Researcher: A leucine right beside the target's amino terminus stands out at this site, with framework and loop residues of the starting nanobody gathered around it. The target is a host attachment protein from an unclassified Novosphingobium, possibly just one domain of it.

Target sequence: MLLPHAAVVVIVDGHGWSLLRNGGNETEPELHALPLPELVEHNHGSGGRHGSSSGGTSAHQMREDAHAAAVADWLNRQVAGHKLEHIVVIATPRTLGELRRHYTPAVERALVGELAKNLLGRQPQEVLQALRAPLQ

Starting nanobody: QVQLQESGGGLVQAGGSLRLSCAGSGRISSLSAVAWFRQAPGKEREFVSSIRIRSGAPVYRDSVKGRFTIARDNAANAVYLQMNSLKPEDTAVYYCAATPFSDFSLYWGQGTQVTVSS

Computed backbone of the complex, before any changes:
């Protein structure tokens, strides 16, 4: 596995997230937990939704989409501020899809990989093992 | 699956230059990183250099920094390692390795011999 030193691994599901950083070298990674920053809520009241919704989106799905958007917004700001250079994103397929809708081009350049799994709550060693395993 | 093929190895005198190329079975743009490793007889395989495909950011082992340059060539669909000011201690089999963007496995080429004579 090739994981840049100081790369940040972002693990996201529908309601939560966690952050890890590679403190090891590129060929011998070591993941360590980081403190979570506070996410910025982007809604501006009840009238902030686009007009009629024709997609059948539930209130539960809207909350999950808002969470993914908040995580993406945080990533966008960190990369724009040169606080993150290399990012791995680990999320369920639905959450990955929603995150990708919000990435800036700078975040897309900083992405070094994506993993379509739900790994929130796993230990750093378990996350590293999942990153090493081939998709089957 | 990623299949890789190295080329450009050979015999060169100390102070000379060689250019190694790594071509894949698929498009390089689908990869996260491409790296060069080397293994001398009786020694462990060691990292030489890598490049991040999306950003173009290179990494070098300290002992080759300033002498070796890694670059991607999208038109040729390849990554190359330009090796200048070669030394006898650079003698090794050089392996190309890659990691896909959505699969963090490391896939290896067959290797190409580089021999630097004094």

How does the nanobody sit?

Modeller: Every structure here is a prediction, and effects on binding are computed from those structures, not measured. Numbering runs sequentially along each chain, without an antibody scheme. That leucine, target Leu2, lies against binder Ala33, Ala35, Phe37 and Leu106. CDR2 meets target Glu26, while CDR3 reaches the strand around target Gly113 and the carboxy-terminal tail.

Researcher: Take S102T. Ser102, in CDR3, only grazes target Glu114, Leu115 and Leu135.

Modeller: The mutant ranks about level, so the starting design remains the incumbent. Threonine packs against target Leu135, but its extra methyl group seems to add little.

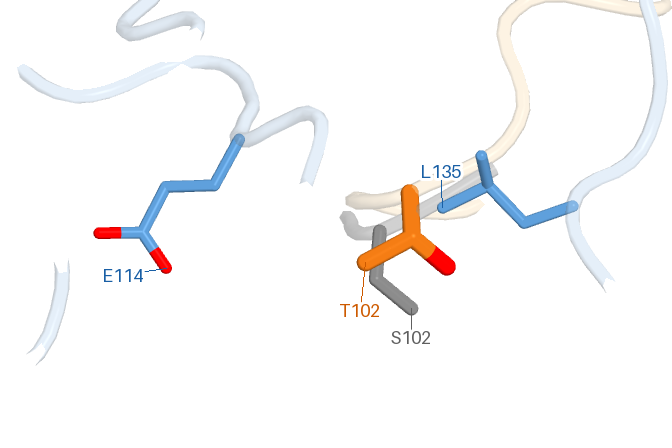
S102T near target Glu114 and Leu135, with the old side chain gray, the new one orange and target residues blue. In every panel, a dashed line is a polar contact in that particular model; some don't hold up in repeat predictions, and the text doesn't count them.

Researcher: And S102G, at that same lightly touching serine?

Modeller: It is predicted to weaken binding greatly, and no reliable complex emerges. Since serine and threonine both serve, glycine may make the loop too flexible beside binder Phe101, which pairs with the backbone of target Glu114.

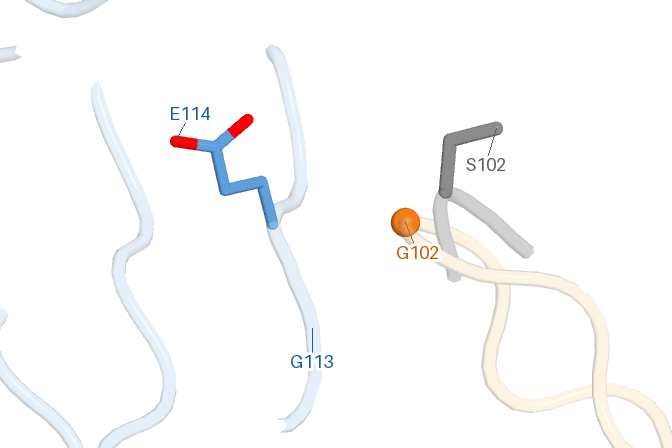
S102G overlaid on the earlier pose, with target Gly113 and Glu114.

Researcher: Consider S32I, A35Y and S105T together. Ser32 hydrogen-bonds to the backbone of target Val112, Ala35 rests on target Leu2, and Ser105 on target Pro134.

Modeller: This is a far poorer predicted binder, with no dependable placement. Isoleucine cannot make the serine's hydrogen bond, and tyrosine could crowd target Leu2, but the changes cannot be judged separately.

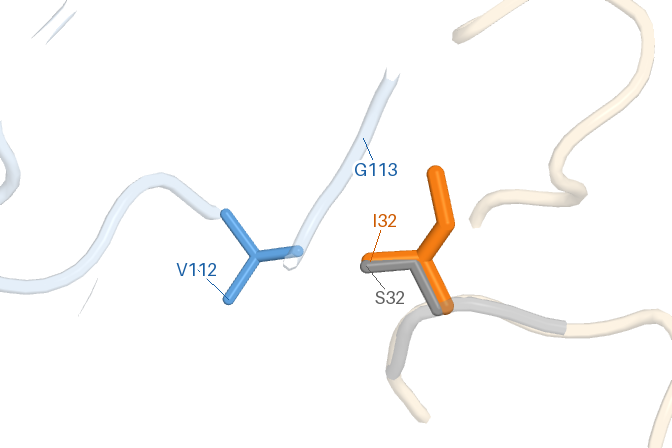
S32I overlaid on the earlier pose, with target Val112 and Gly113.

Researcher: What about D103T, F104L and S105A? Asp103 brushes the target's tail, Phe104 lies against target Val88, Gly113 and Leu131, and Ser105 against target Pro134.

Modeller: The set is expected to enhance affinity and becomes the incumbent. Thr103 hydrogen-bonds to the backbone of target Leu131 and Ala133 and packs on Leu135. Leu104 contacts target Met1 and Leu3, and both it and Ala105 make backbone hydrogen bonds with target Leu131. Binder Pro100 and Tyr107 also engage the tail. CDR3 appears to settle more closely along this largely nonpolar stretch, though no single change can take the credit.

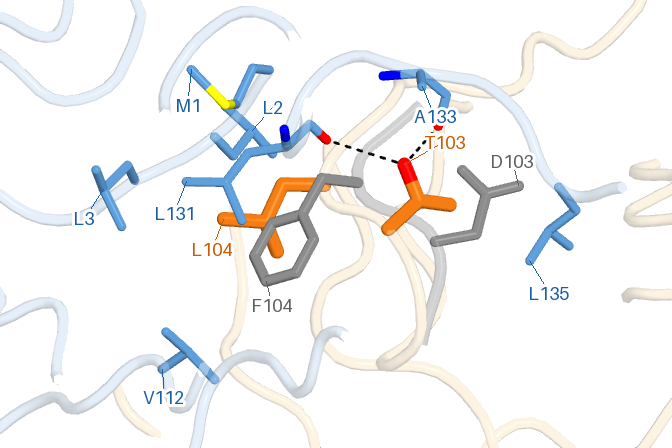
F104L and D103T with target Met1, Leu3, Leu131, Ala133 and Leu135.

Researcher: Now S102T with L104F. Ser102 still just skims the target, while Leu104 touches target Met1 and Leu3 and bonds to the Leu131 backbone.

Modeller: The pair is predicted to be harmless but no help, so the incumbent stays. Phenylalanine keeps those contacts and also reaches target Leu2, Val88, Val112 and Gly113, while Thr102 remains peripheral. However, binder Ala105 loses its backbone bond and Tyr107 leaves target Pro134, so gains and losses may cancel.

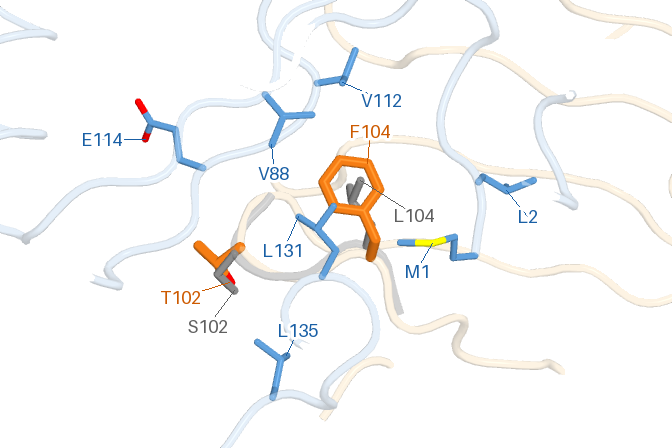
L104F and S102T with target Met1, Leu2, Val88, Val112, Glu114 and Leu131.

Researcher: How does L104W fare, replacing the same leucine between target Met1, Leu3 and Leu131?

Modeller: It ranks much lower and has no convincing bound arrangement. This hydrophobic hollow accepts leucine or phenylalanine, so tryptophan's double ring is probably too large.

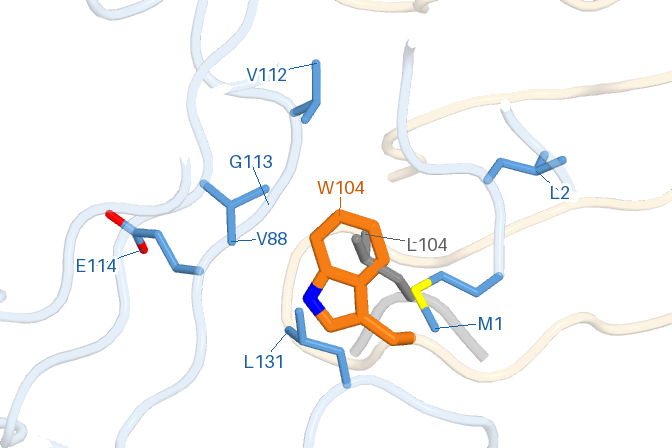
L104W with target Met1, Leu2, Val88, Val112 and Leu131.

Researcher: Take P58I with S102T. Pro58, in CDR2, makes no consistent target contact, and Ser102 lies at the fringe of target Glu114, Leu115 and Leu135.

Modeller: Together they are predicted to strengthen binding greatly, and both are carried forward. Neither new side chain gains a firm contact, so their own contacts do not explain it. Elsewhere, binder Ser55 now hydrogen-bonds to target His86, and binder Phe47 meets target Leu2. S102T did little before, which suggests that removing the proline lets CDR2 adjust, but P58I is never tested alone.

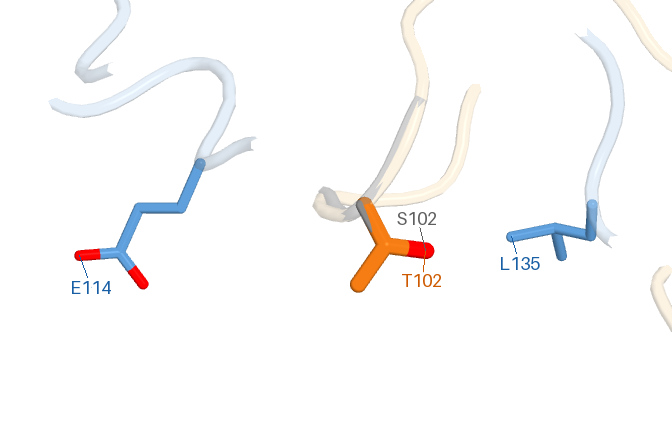
S102T with target Glu114 and Leu135.

Researcher: What of S32F, L104F and Y107W? Ser32 bonds to the target Val112 backbone, and Leu104 sits among target Met1, Leu3 and Leu131. Tyr107 covers target Pro134 and Leu135, hydrogen-bonding to the latter's backbone.

Modeller: Affinity is expected to fall sharply, and the complex is uncertain. Phe104 was tolerated earlier, so suspicion leans toward the other changes, each of which trades a hydroxyl for more bulk.

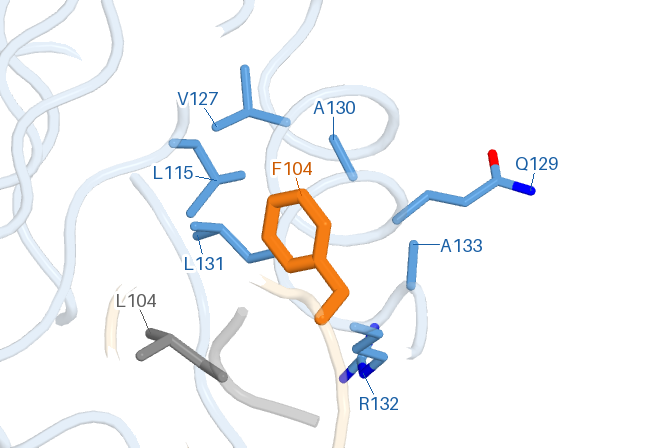
L104F overlaid on the earlier pose, with target Leu115, Val127 and Leu131.

Researcher: Consider S50E, P100K and F101L. Ser50 hydrogen-bonds to target Glu26, and Pro100 touches target Leu135. Phe101 lies along target Leu111, Val112 and Gly113, pairing backbones with Glu114.

Modeller: This mutant ranks far below the incumbent and finds no trustworthy pose. Glutamate could repel target Glu26, lysine gives up proline's rigidity, and leucine lacks the flat ring. Any of these might contribute.

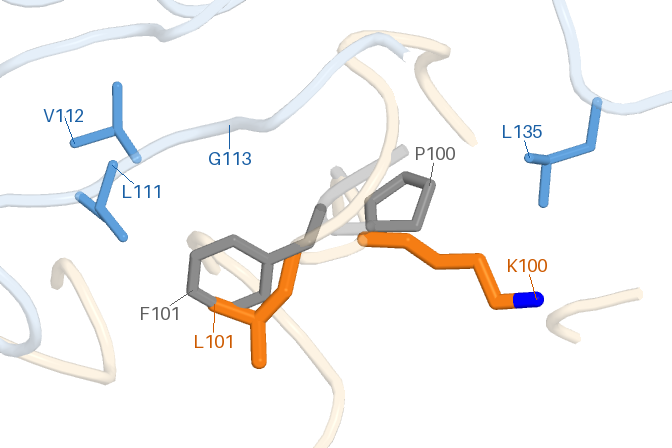
F101L and P100K overlaid on the earlier pose, with target Leu111, Val112, Gly113 and Leu135.

Researcher: And A57S? Ala57, in CDR2, is in glancing contact with target His86.

Modeller: Predicted binding is essentially unchanged, and alanine stays. Serine only brushes target Glu85 and His86, so its hydroxyl apparently finds no useful partner.

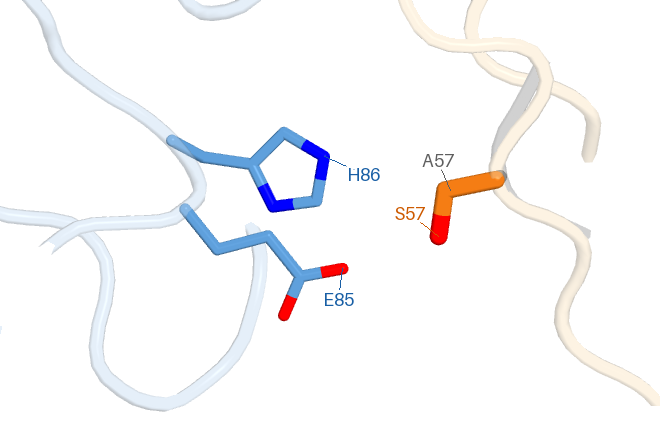
A57S with target Glu85 and His86.

Researcher: What happens with R52F? Arg52 forms a salt bridge with target Glu26, hydrogen-bonds to the Leu2 backbone, and packs against Leu2, Pro4 and Val112.

Modeller: It is a better predicted binder and takes over as incumbent. The ring packs against target Pro4, Glu26 and Val112. Binder Phe47 trades target Leu2 for Glu26, binder Val59 also meets Glu26, and Ser55 gains a backbone bond with target Arg109. Nonpolar packing and a reseated CDR2 seem to outweigh the lost polar contacts. A salt bridge can be worth less than it looks, because both charges must shed water to form it.

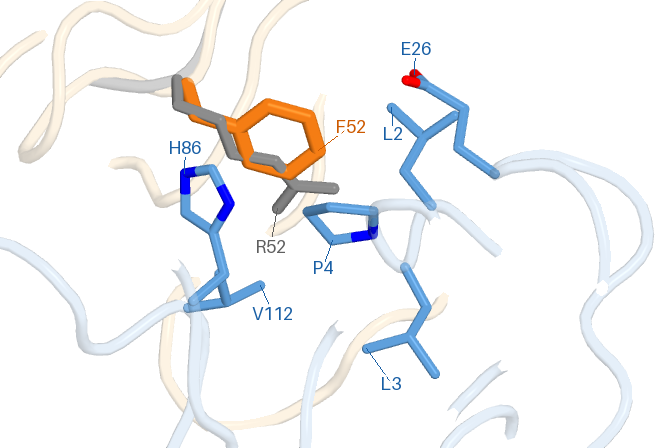
R52F with target Leu2, Pro4, Glu26 and Val112.

Researcher: Take S32G with L104K. Ser32 still bonds to target Val112. Leu104 now nestles against target Met1, Leu3, Val112 and Leu131, with backbone bonds to Leu2 and Leu131.

Modeller: The combination is predicted to be very harmful, leaving no credible complex. Lysine would put a charge among hydrophobic side chains, and glycine removes a hydrogen-bonding hydroxyl. Their shares of the damage are unknown.

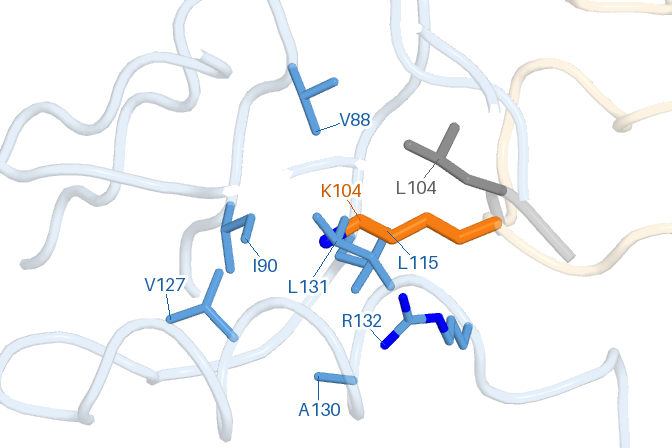
L104K overlaid on the earlier pose, with target Val88, Ile90, Leu115 and Leu131.

Researcher: How about A33M, F101Q and A105F? Ala33 just reaches target Leu2, Phe101 spans target Leu111 to Glu114, and Ala105 skims target Leu131 to Pro134.

Modeller: They are expected to reduce affinity severely, and the placement is unreliable. Glutamine gives up aromatic packing, while the larger replacements for the alanines may not fit. Light contact need not mean spare room.

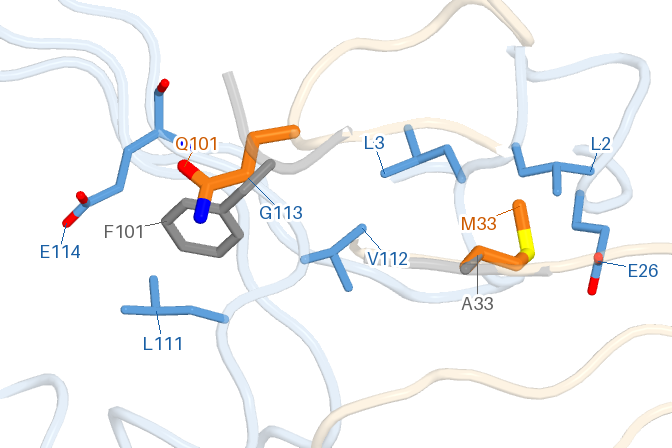
F101Q and A33M overlaid on the earlier pose, with target Leu2, Leu111, Val112, Gly113 and Glu114.

Researcher: Consider S55Q with Y107I. Ser55 hydrogen-bonds to target His86 and the Arg109 backbone, while Tyr107 holds target Pro134 and Leu135.

Modeller: The mutant ranks much lower. Gln55 still bonds to target His86 and packs against it, but the backbone bond to Arg109 is gone, and Ile107 has no lasting target contact. Loosening both CDR2 and the grip on the tail plausibly explains the drop, though neither change is isolated.

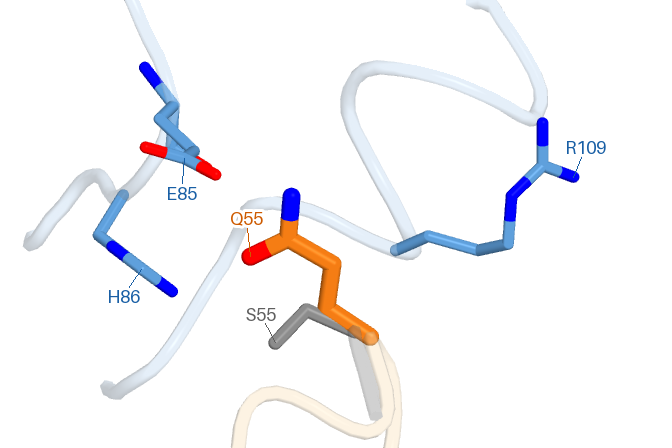
S55Q with target Glu85, His86 and Arg109.

Researcher: And F52P, S55Q and F101Y? Phe52 contacts target Pro4, Glu26 and Val112, Ser55 bonds to target His86 and Arg109, and Phe101 follows target Leu111 to Glu114.

Modeller: Binding is predicted to weaken greatly, with no well-defined complex. Proline removes the aromatic ring and may distort CDR2, glutamine may lose the backbone bond again, and tyrosine's hydroxyl might lack room. The cause remains unresolved.

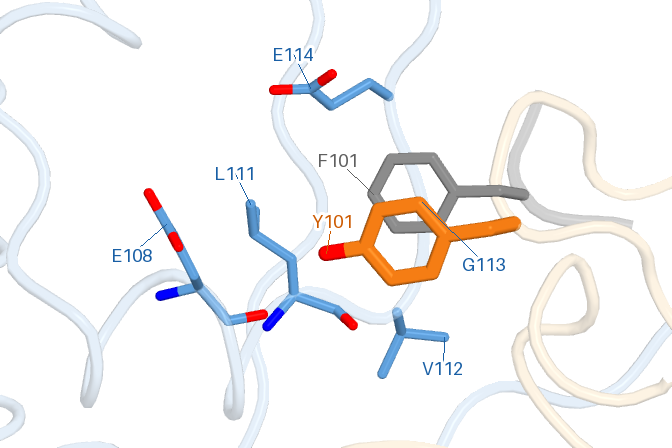
F101Y overlaid on the earlier pose, with target Glu108, Leu111, Val112, Gly113 and Glu114.

Researcher: Which design comes out best overall?

Modeller: The one carrying R52F, P58I, S102T, D103T, F104L and S105A. It is a far better predicted binder than the start, with a confidently modelled interface.

Final nanobody: QVQLQESGGGLVQAGGSLRLSCAGSGRISSLSAVAWFRQAPGKEREFVSSIFIRSGAIVYRDSVKGRFTIARDNAANAVYLQMNSLKPEDTAVYYCAATPFTTLALYWGQGTQVTVSS

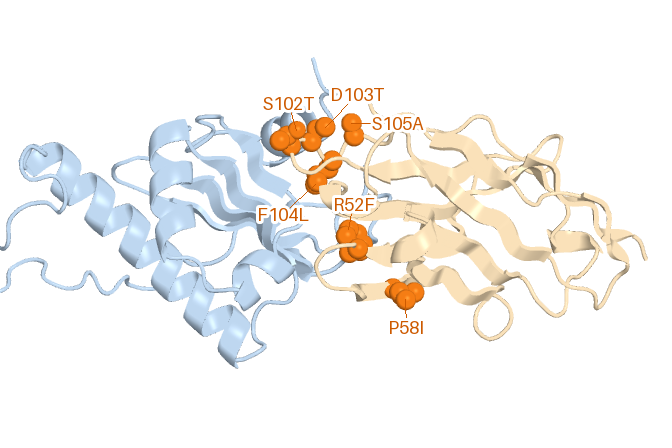
The whole final complex, with the target pale blue, the binder pale orange and side chains that differ from the start as orange spheres.

Researcher: So what does this target want from a binder?

Modeller: The predictions favor hydrophobic packing combined with hydrogen bonds to the target's backbone. On the binder, that means phenylalanine at 52 against target Pro4 and Val112, Phe101 along the target strand, and leucine or phenylalanine at 104 between target Met1 and Leu131. Thr103 and Tyr107 hold the target's tail, and small hydroxyl side chains at 32, 50 and 55 meet target Val112, Glu26 and His86. Ile58 with Thr102 is favored, probably indirectly.

The clearest things to avoid are glycine at 102 and tryptophan at 104. On weaker evidence from combined changes, the predictions also disfavor charge at 104, an acid facing target Glu26, bulk at 33, 35 or 105, and replacing Ser32, Ser55, Phe101 or Tyr107.